# Interface edits in a minibinder against Agromyces dienelactone hydrolase

The target is a dienelactone hydrolase from Agromyces, possibly a single domain of the protein. Its site is formed by helices and adjoining loops, with hydrophobic side chains interspersed among acidic ones.

Target sequence: MNEILLFHHGQGLTDGVLAFAETLRSAGHLVHTPDYYDGKVFATLDEGVAYRDEIGIPELANRAVAAAQSLPTDLVYAGFSLGTGPAQLLAQTRPGARGALLMSGCLPSAAFETPWPAGVQLAVHTTEHDPWVDLDMARGLVAEANGVLELYPGSAHLFADPTSVDHDAELAAGLEASVIAWLDVLARSRQAARA

Starting minibinder, 86 residues: MKYLNVTLEEIKKGDNPKVLKDIKFFLIMYGGFLPPNKEKRSKSQKKVAKELEKVLKIIESNPRLKKKMKKEMGPYLDKIIEKVLK

Modelled complex:
């Protein structure tokens, strides 16, 4: 069992992000889904990005980080797109972080205070031609972290969110299966370390 | 600046560590999620790109500031410059 802090993307804490969290809970994990968009959910990515830019990424990052303060530090930090920022920040800076699960987004480790920490596991999931993702940056981070990069055909951005216009049921199922398998590996290694 | 809460004067002066950190955050977070293809950018992303251009041109024109920003960001400064200014 992993404890997971999952950050939503630029459209807000959509029913699709909540459904993804429920899939992970059904696989036996404890999942936190903080809302750092103040309860707002947007029908399109453009509207959500406009809200992001109206509030400002620094303020949204502060809200996301604040959600972690009452939680243990040995979490899996996960995020979709915009949410990959706070996930990486927390995974790179909180003591004992188990891993980072970055979906449809990736930033260089230099964005945050440290190189990728030893022992923090990394999984990155993106389509090959996602216009929001710099694939060279993703490859670089994965190489630095000795992590896993899962590539999917096409250019869909939020393909794993059933409420997104970019949703692709086959790609979403593939991502979910790969994520569950990766989390099982992390859970087994956590059990061994605590023994 | 709308997306970077720092004045142009503070950026040009470039001697406040907090300002350098705020510039780094702005360039990475807003520039990092900016599509390289200018024609794929949304209305909001085009507005962000204009502010990124303004800040990056100041950095490019100020060798002392550029050296400090290179220390802060490493190779990613050059990647963002290429994405936004090229």
């Amino acid at each position: 069992m992993n404890e997971i802090l999952l950050f939503h993307h630029g459209q807000g804490l959509t029913d699709g992000v909540l459904a993804f969290a429920e899939t992970l809970r059904s696989a036996g994990h404890l999942v936190h889904t903080p809302d750092y968009y103040d309860g707002k959910v947007f029908a399109t990515l453009d509207e959500g990005v406009a809200y992001r830019d109206e509030i400002g990424i620094p303020e949204l990052a502060n809200r996301a980080v604040a959600a972690a303060q009452s939680l243990p530090t040995d979490l899996v930090y996960a995020g979709f797109s915009l949410g990959t920022g706070p996930a990486q920040l927390l995974a790179q800076t909180r003591p004992g972080a188990r891993g980072a699960l970055l979906m449809s987004g990736c930033l260089p480790s230099a964005a945050f205070e440290t190189p990728w920490p030893a022992g923090v596991q990394l999984a990155v999931h993106t389509t090959e031609h996602d216009p929001w993702v710099d694939l060279d940056m993703a490859r670089g981070l994965v190489a630095e972290a000795n992590g896993v990069l899962e590539l999917y055909p096409g250019s869909a951005h939020l393909f794993a969110d059933p409420t997104s216009v970019d949703h692709d049921a086959e790609l979403a199922a593939g991502l979910e299966a790969s994520v569950i398998a990766w989390l099982d590996v992390l859970a087994r290694s956590r059990q061994a370390a605590r023994a | 600046m709308k997306y970077l809460n720092v004045t142009l004067e503070e950026i040009k002066k470039g001697d406040n560590p907090k300002v350098l950190k705020d510039i780094k955050f702005f360039l990475i977070m807003y520039g990092g999620f900016l599509p390289p293809n200018k024609e794929k950018r949304s209305k909001s992303q085009k507005k962000v790109a204009k502010e990124l251009e303004k800040v990056l041109k100041i950095i490019e024109s100020n060798p002392r500031l550029k050296k400090k920003m290179k220390k802060e960001m490493g190779p990613y400064l050059d990647k963002i410059i290429e994405k936004v200014l090229k």

All complexes described here are modelled, and the binding outcomes are predicted from them rather than measured.

At the start, binder helix 2 lays F25, I28, M29 and Y30 against target I57, P58, L107, P108 and A111. Binder F33, in the following loop, meets target S81 and L107, and helices 3 and 5 add further contacts. Each round edits the reference, meaning the best binder so far, and is compared with it.

## Round 1: I to F at position 28, G to W at position 32, Q to L at position 45

Computed binding goes up sharply with these three edits, and the variant becomes the reference. In binder helix 2, F28 keeps the isoleucine's contacts with target P108 and A111 and adds A110. Where G32 only grazes the target, W32 lies against target L107, P108, D134 and M137 and hydrogen-bonds to the C106 backbone. In helix 3, L45 retains target W132 and adds V49. The added nonpolar burial plausibly explains the gain, but no single edit can be credited.

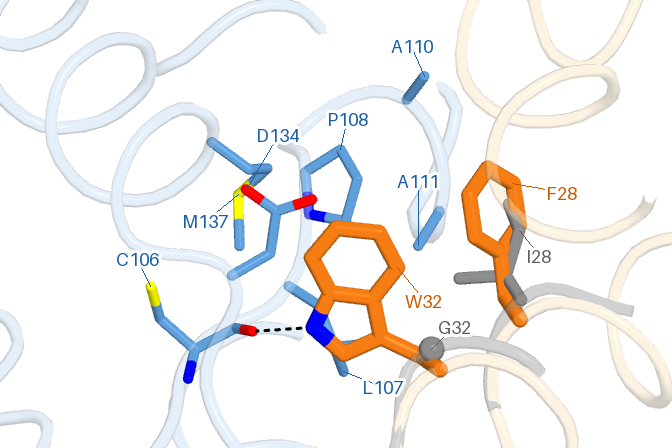
I to F at position 28 and G to W at position 32, with old side chains gray, new ones orange, and target residues including C106, P108 and M137 blue. These views use one predicted model apiece and draw its polar contacts as dashes; the discussion ignores those that don't recur across predictions.

## Round 2: F to R at position 28, W to A at position 32, F to Q at position 33

The calculation strongly disfavors this combination. The variant cannot be placed reliably on the target, so its contacts are unknown. It gives up three rings that cover target S81, L107, P108 and nearby residues, a surface that charged, small or polar replacements probably fill poorly.

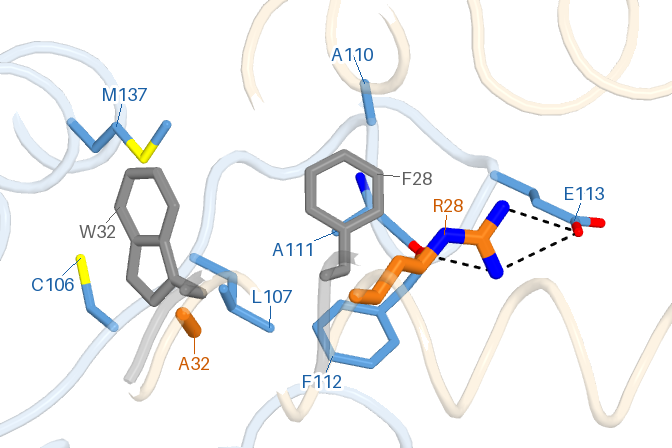
F to R at position 28 and W to A at position 32, with target L107, A111 and M137.

## Round 3: F to S at position 25

Serine here leaves computed binding about level, and the reference keeps phenylalanine. F25 in binder helix 2 rests on target I57 and P58, whereas S25 makes no lasting contact. The ring therefore seems to contribute little in this version of the complex.

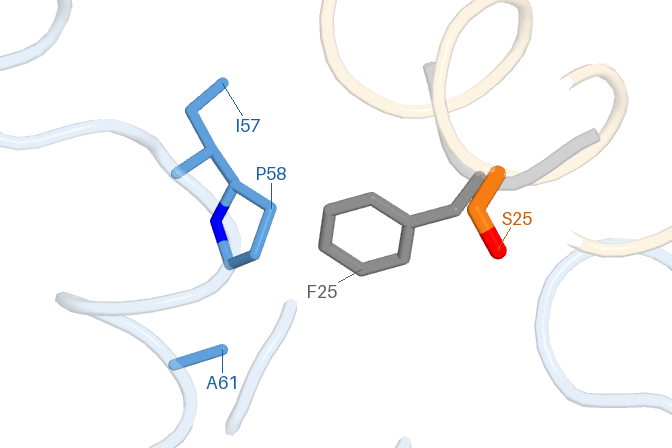
F to S at position 25, with target I57, P58 and A61.

## Round 4: K to R at position 43

The arginine variant performs much like the reference in silico and is not retained. Either residue in binder helix 3 only brushes target D46, consistent with a charge-preserving exchange at the interface's edge.

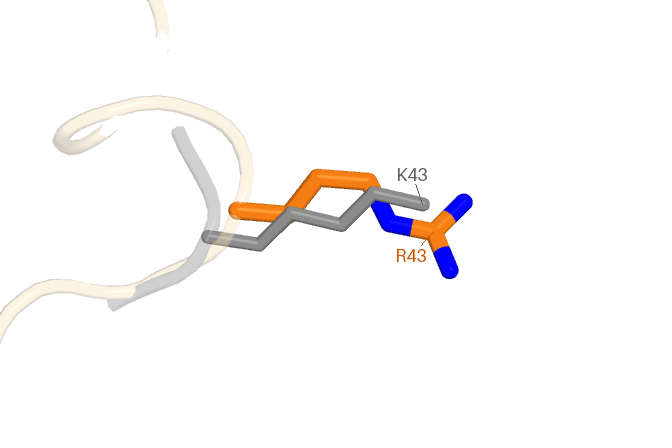
K to R at position 43, with no target residue near enough to draw.

## Round 5: Y to F at position 30

With phenylalanine, the modelled interaction gets much weaker. Y30 in binder helix 2 both leans on target I57 and hydrogen-bonds to its backbone, while F30 preserves only the packing. Binder W32 also loses target P108. Because the edit removes just a hydroxyl, that group's hydrogen bond appears important, perhaps for positioning the helix.

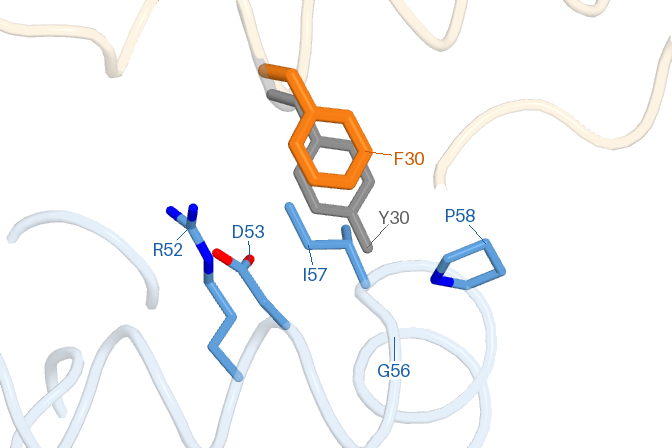
Y to F at position 30, with target D53, I57 and P58.

## Round 6: S to N at position 44

This edit is expected to enhance affinity and is carried forward. In binder helix 3, S44 hydrogen-bonds to target D46 and touches V49 and A50. N44 keeps these partners and engages D46 more fully, adding packing and hydrogen bonds involving the backbone of each residue. The longer amide side chain, both donor and acceptor, may suit this polar edge better.

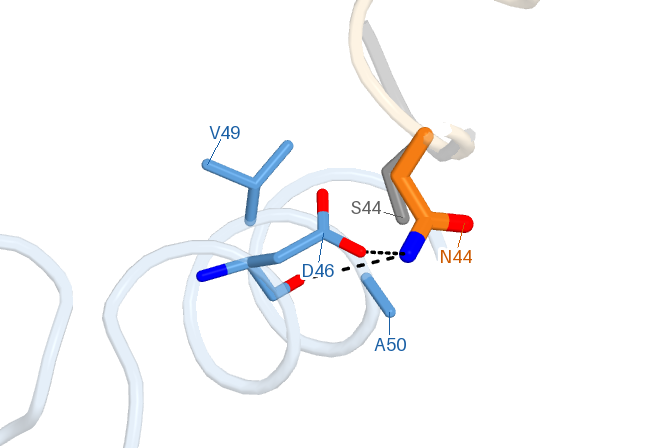
S to N at position 44, with target D46, V49 and A50.

## Round 7: L to W at position 34

The tryptophan variant outperforms the reference in silico and replaces it. L34, in the binder loop after helix 2, has no persistent partner, and W34 only skims target W132, so direct contacts hardly explain the gain. Elsewhere, binder Y3 trades packing against target D53 for a hydrogen bond to its backbone and contacts with I55 and G56. Binder F25 loses target I57, and binder M29 loses target F112. The benefit may come indirectly from a shift in how the binder sits.

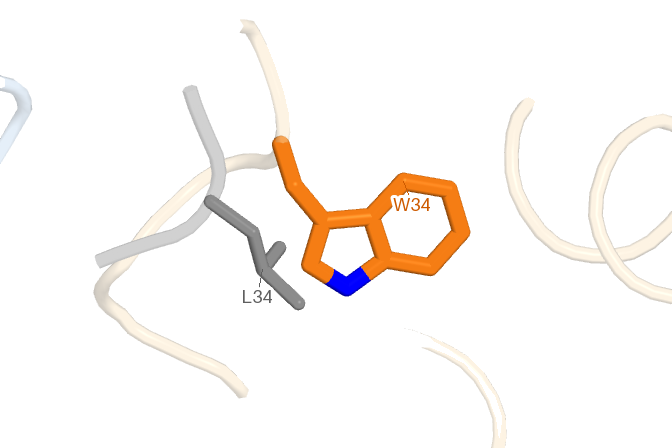
L to W at position 34, with no target residue close enough to show.

## Round 8: F to I at position 33

Computed binding drops steeply with isoleucine. In the reference, binder loop residue F33 nestles among target S81, L82, G85 and L107, and its backbone hydrogen-bonds to target R52. I33 contacts only target I57. A shorter, branched side chain apparently cannot fill the space the ring occupies, despite being hydrophobic.

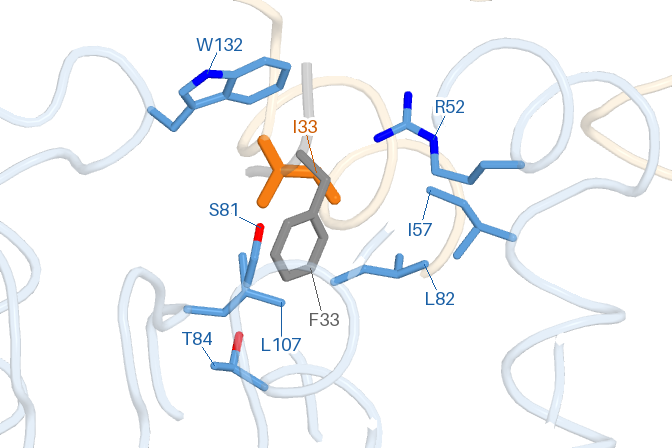
F to I at position 33, with target R52, I57, S81, L82 and L107.

## Round 9: Y to I at position 30

This variant underperforms by a wide margin in silico. Binder Y30 now hydrogen-bonds to target D53 as well as the I57 backbone. I30 forms neither bond and scarcely reaches I57. Together with round 5, this suggests that the position needs a hydroxyl held out on a ring.

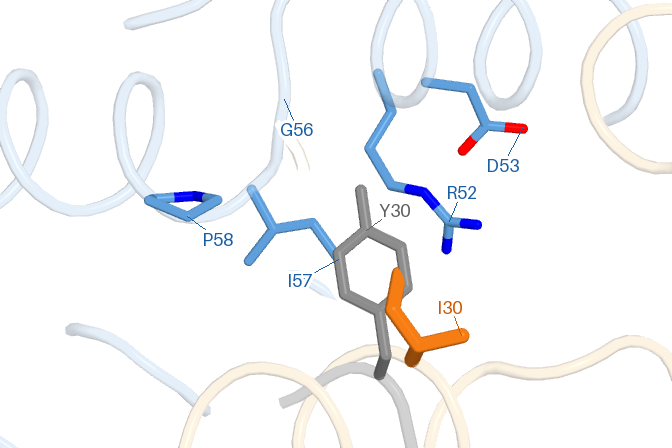
Y to I at position 30, with target D53, G56 and I57.

## Round 10: L to R at position 45

Arginine is expected to reduce affinity greatly. L45 in binder helix 3 now lies against target D53, whereas R45 contacts target V49 and forms no salt bridge with the nearby acids. Binder Y3 also loses target I55 and G56. An unpaired charge at the interface is one possible cost.

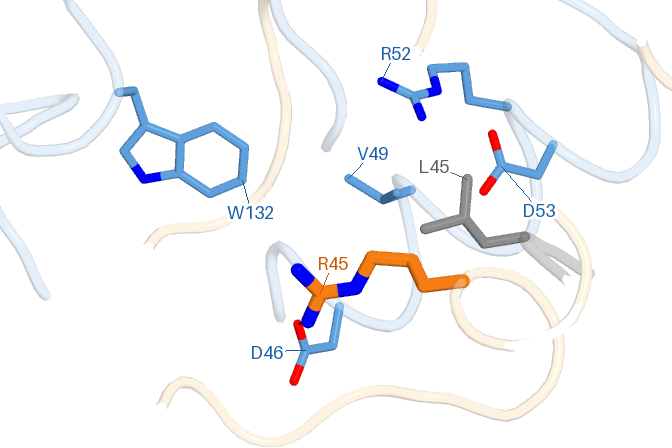
L to R at position 45, with target D46, V49 and D53.

## Round 11: F to L at position 25

The modelled interaction becomes far weaker with leucine. Binder F25 now spans target P58, A61, L89 and F112, while L25 merely grazes target A111. A new salt bridge from binder K24 to target E113 does not make up the difference. Serine is tolerated in round 3, but in an earlier reference where the ring is less enclosed, so the value of F25 seems to depend on the surrounding design.

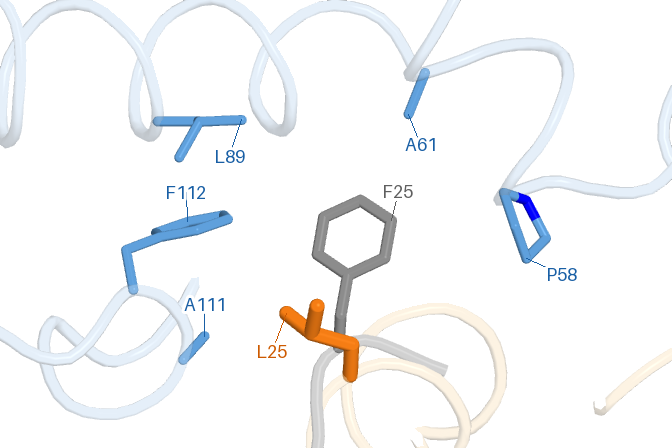
F to L at position 25, with target P58, A61, L89 and F112.

## Round 12: F to A at position 28

Alanine is disfavored by the calculation. Binder F28 covers target P108, A110 and A111, and A28 reaches only A111. Reduced coverage of this nonpolar loop is the likely cause.

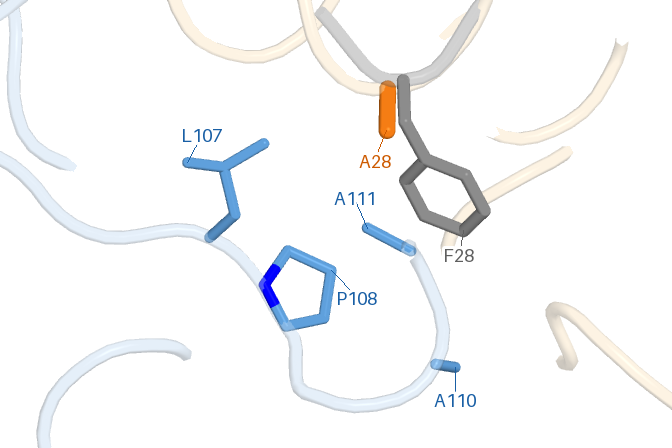
F to A at position 28, with target P108, A110 and A111.

## Round 13: F to Y at position 25, Y to L at position 76, K to Q at position 79

Together, these edits send computed binding sharply down. Binder Y25 keeps target P58 but loses A61, L89 and F112, perhaps because a hydroxyl fits that nonpolar patch poorly. In binder helix 5, L76 retains target P108 and exchanges A110 for M137, while Q79 gives up the lysine's salt bridge to target D134. The individual costs cannot be separated.

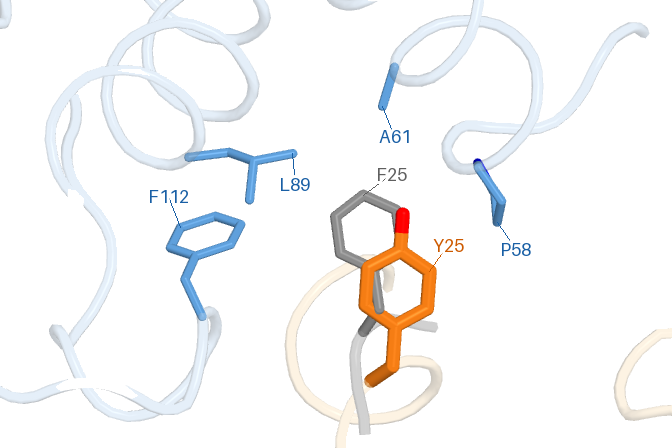
F to Y at position 25, with target P58, A61, L89 and F112.

## Round 14: Y to K at position 30, P to S at position 35, L to W at position 45

The combined variant greatly underperforms in silico. Binder K30 keeps none of the tyrosine's contacts with target D53 and I57. In the binder loop, P35 rests on target W132, which S35 hardly reaches, while W45 contacts target D53 as leucine does. The loss at position 30 fits rounds 5 and 9, although the other edits may contribute.

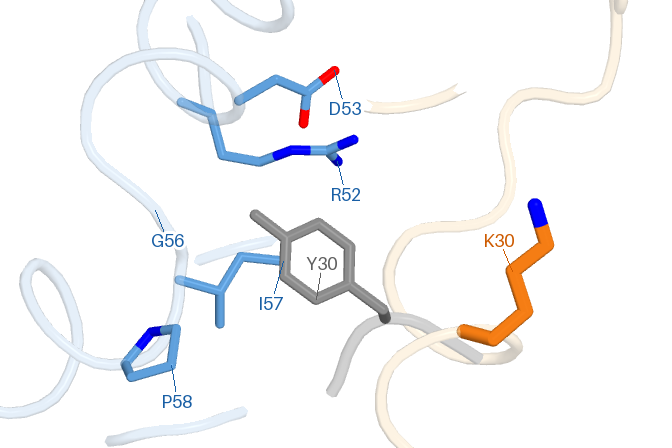
Y to K at position 30, with target R52, D53 and I57.

## Round 15: P to I at position 36

The calculation heavily disfavors isoleucine here. Both residues in this binder loop contact target P131 and W132, so the local contacts do not explain the result. Proline may hold the loop in a useful shape, and the withdrawal of binder F25 from target L89 and F112 suggests a wider disturbance.

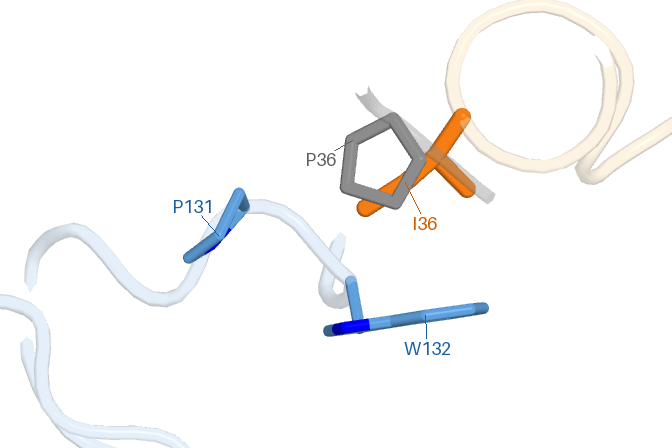
P to I at position 36, with target P131 and W132.

## Round 16: K to R at position 24

Computed binding is essentially unchanged, and the edit is not kept. K24 in binder helix 2 lightly touches target A110, A111 and F112, whereas R24 forms a salt bridge with target E113. Competition from water may leave such a peripheral ion pair with little net benefit.

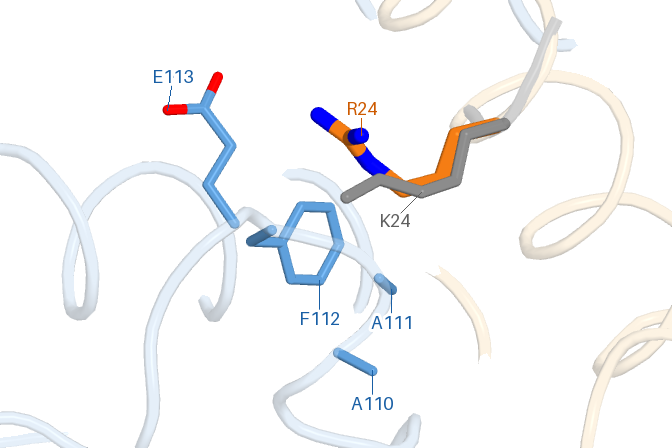
K to R at position 24, with target A111, F112 and E113.

## Round 17: F to Q at position 28, M to P at position 29, P to E at position 35

These edits are expected to reduce affinity severely. No dependable bound arrangement emerges for the variant. In the reference, binder F28 covers the target loop around P108, M29 meets target I57 and G85, and P35 rests on target W132. Polar replacements probably suit these surfaces poorly, and proline may distort helix 2, but neither effect is isolated.

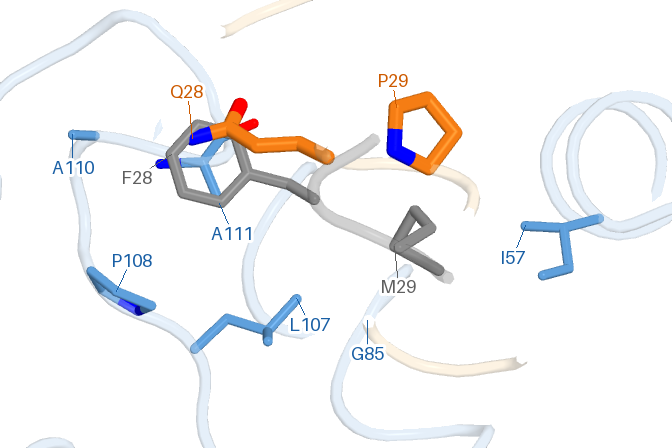
F to Q at position 28 and M to P at position 29, with target I57, G85, P108 and A111.

## Final design

The best design is the reference from round 7, which far outperforms the start in silico. It carries I to F at position 28, G to W at position 32, L to W at position 34, S to N at position 44 and Q to L at position 45.

Final sequence: MKYLNVTLEEIKKGDNPKVLKDIKFFLFMYGWFWPPNKEKRSKNLKKVAKELEKVLKIIESNPRLKKKMKKEMGPYLDKIIEKVLK

Its interface is predicted with confidence, although some contacts have moved since the edits were introduced. Binder W32 keeps target L107, P108 and M137 without the C106 hydrogen bond. Binder N44 now bonds to the backbone of target A50 and lies against D53 and E54.

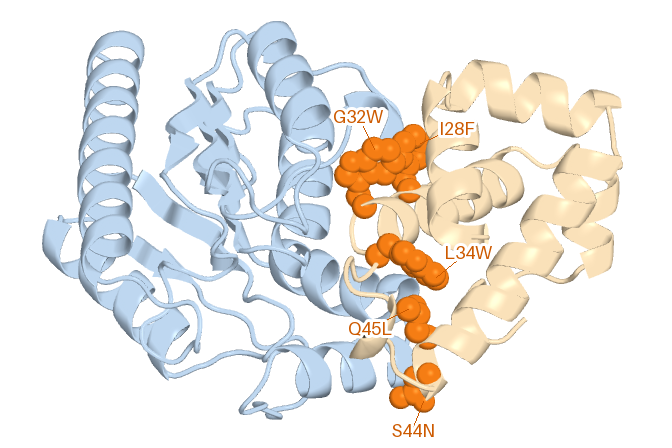
The whole final complex, with the target pale blue, the binder pale orange, and side chains that differ from the start as orange spheres.

## What this target wants from a binder

The predictions favor an aromatic face on binder helix 2 and the following loop. Position 30 calls for tyrosine, which hydrogen-bonds to target D53 and the I57 backbone, and position 33 for phenylalanine, which reaches target S81, L82, G85 and L107. Binder F28 and W32 cover the surface around target P108, though W32 is never tested alone. Binder F25 matters once it sits among target P58, A61, L89 and F112.

Around this core, the calculations prefer tryptophan at binder position 34, proline at 36, asparagine at 44 and leucine over arginine at 45. Exchanging lysine for arginine at 24 or 43 brings no predicted gain. The predictions argue against removing the binder's Y30 hydroxyl, replacing well-seated rings with aliphatic or polar side chains, and adding positive charge simply because target acids are nearby.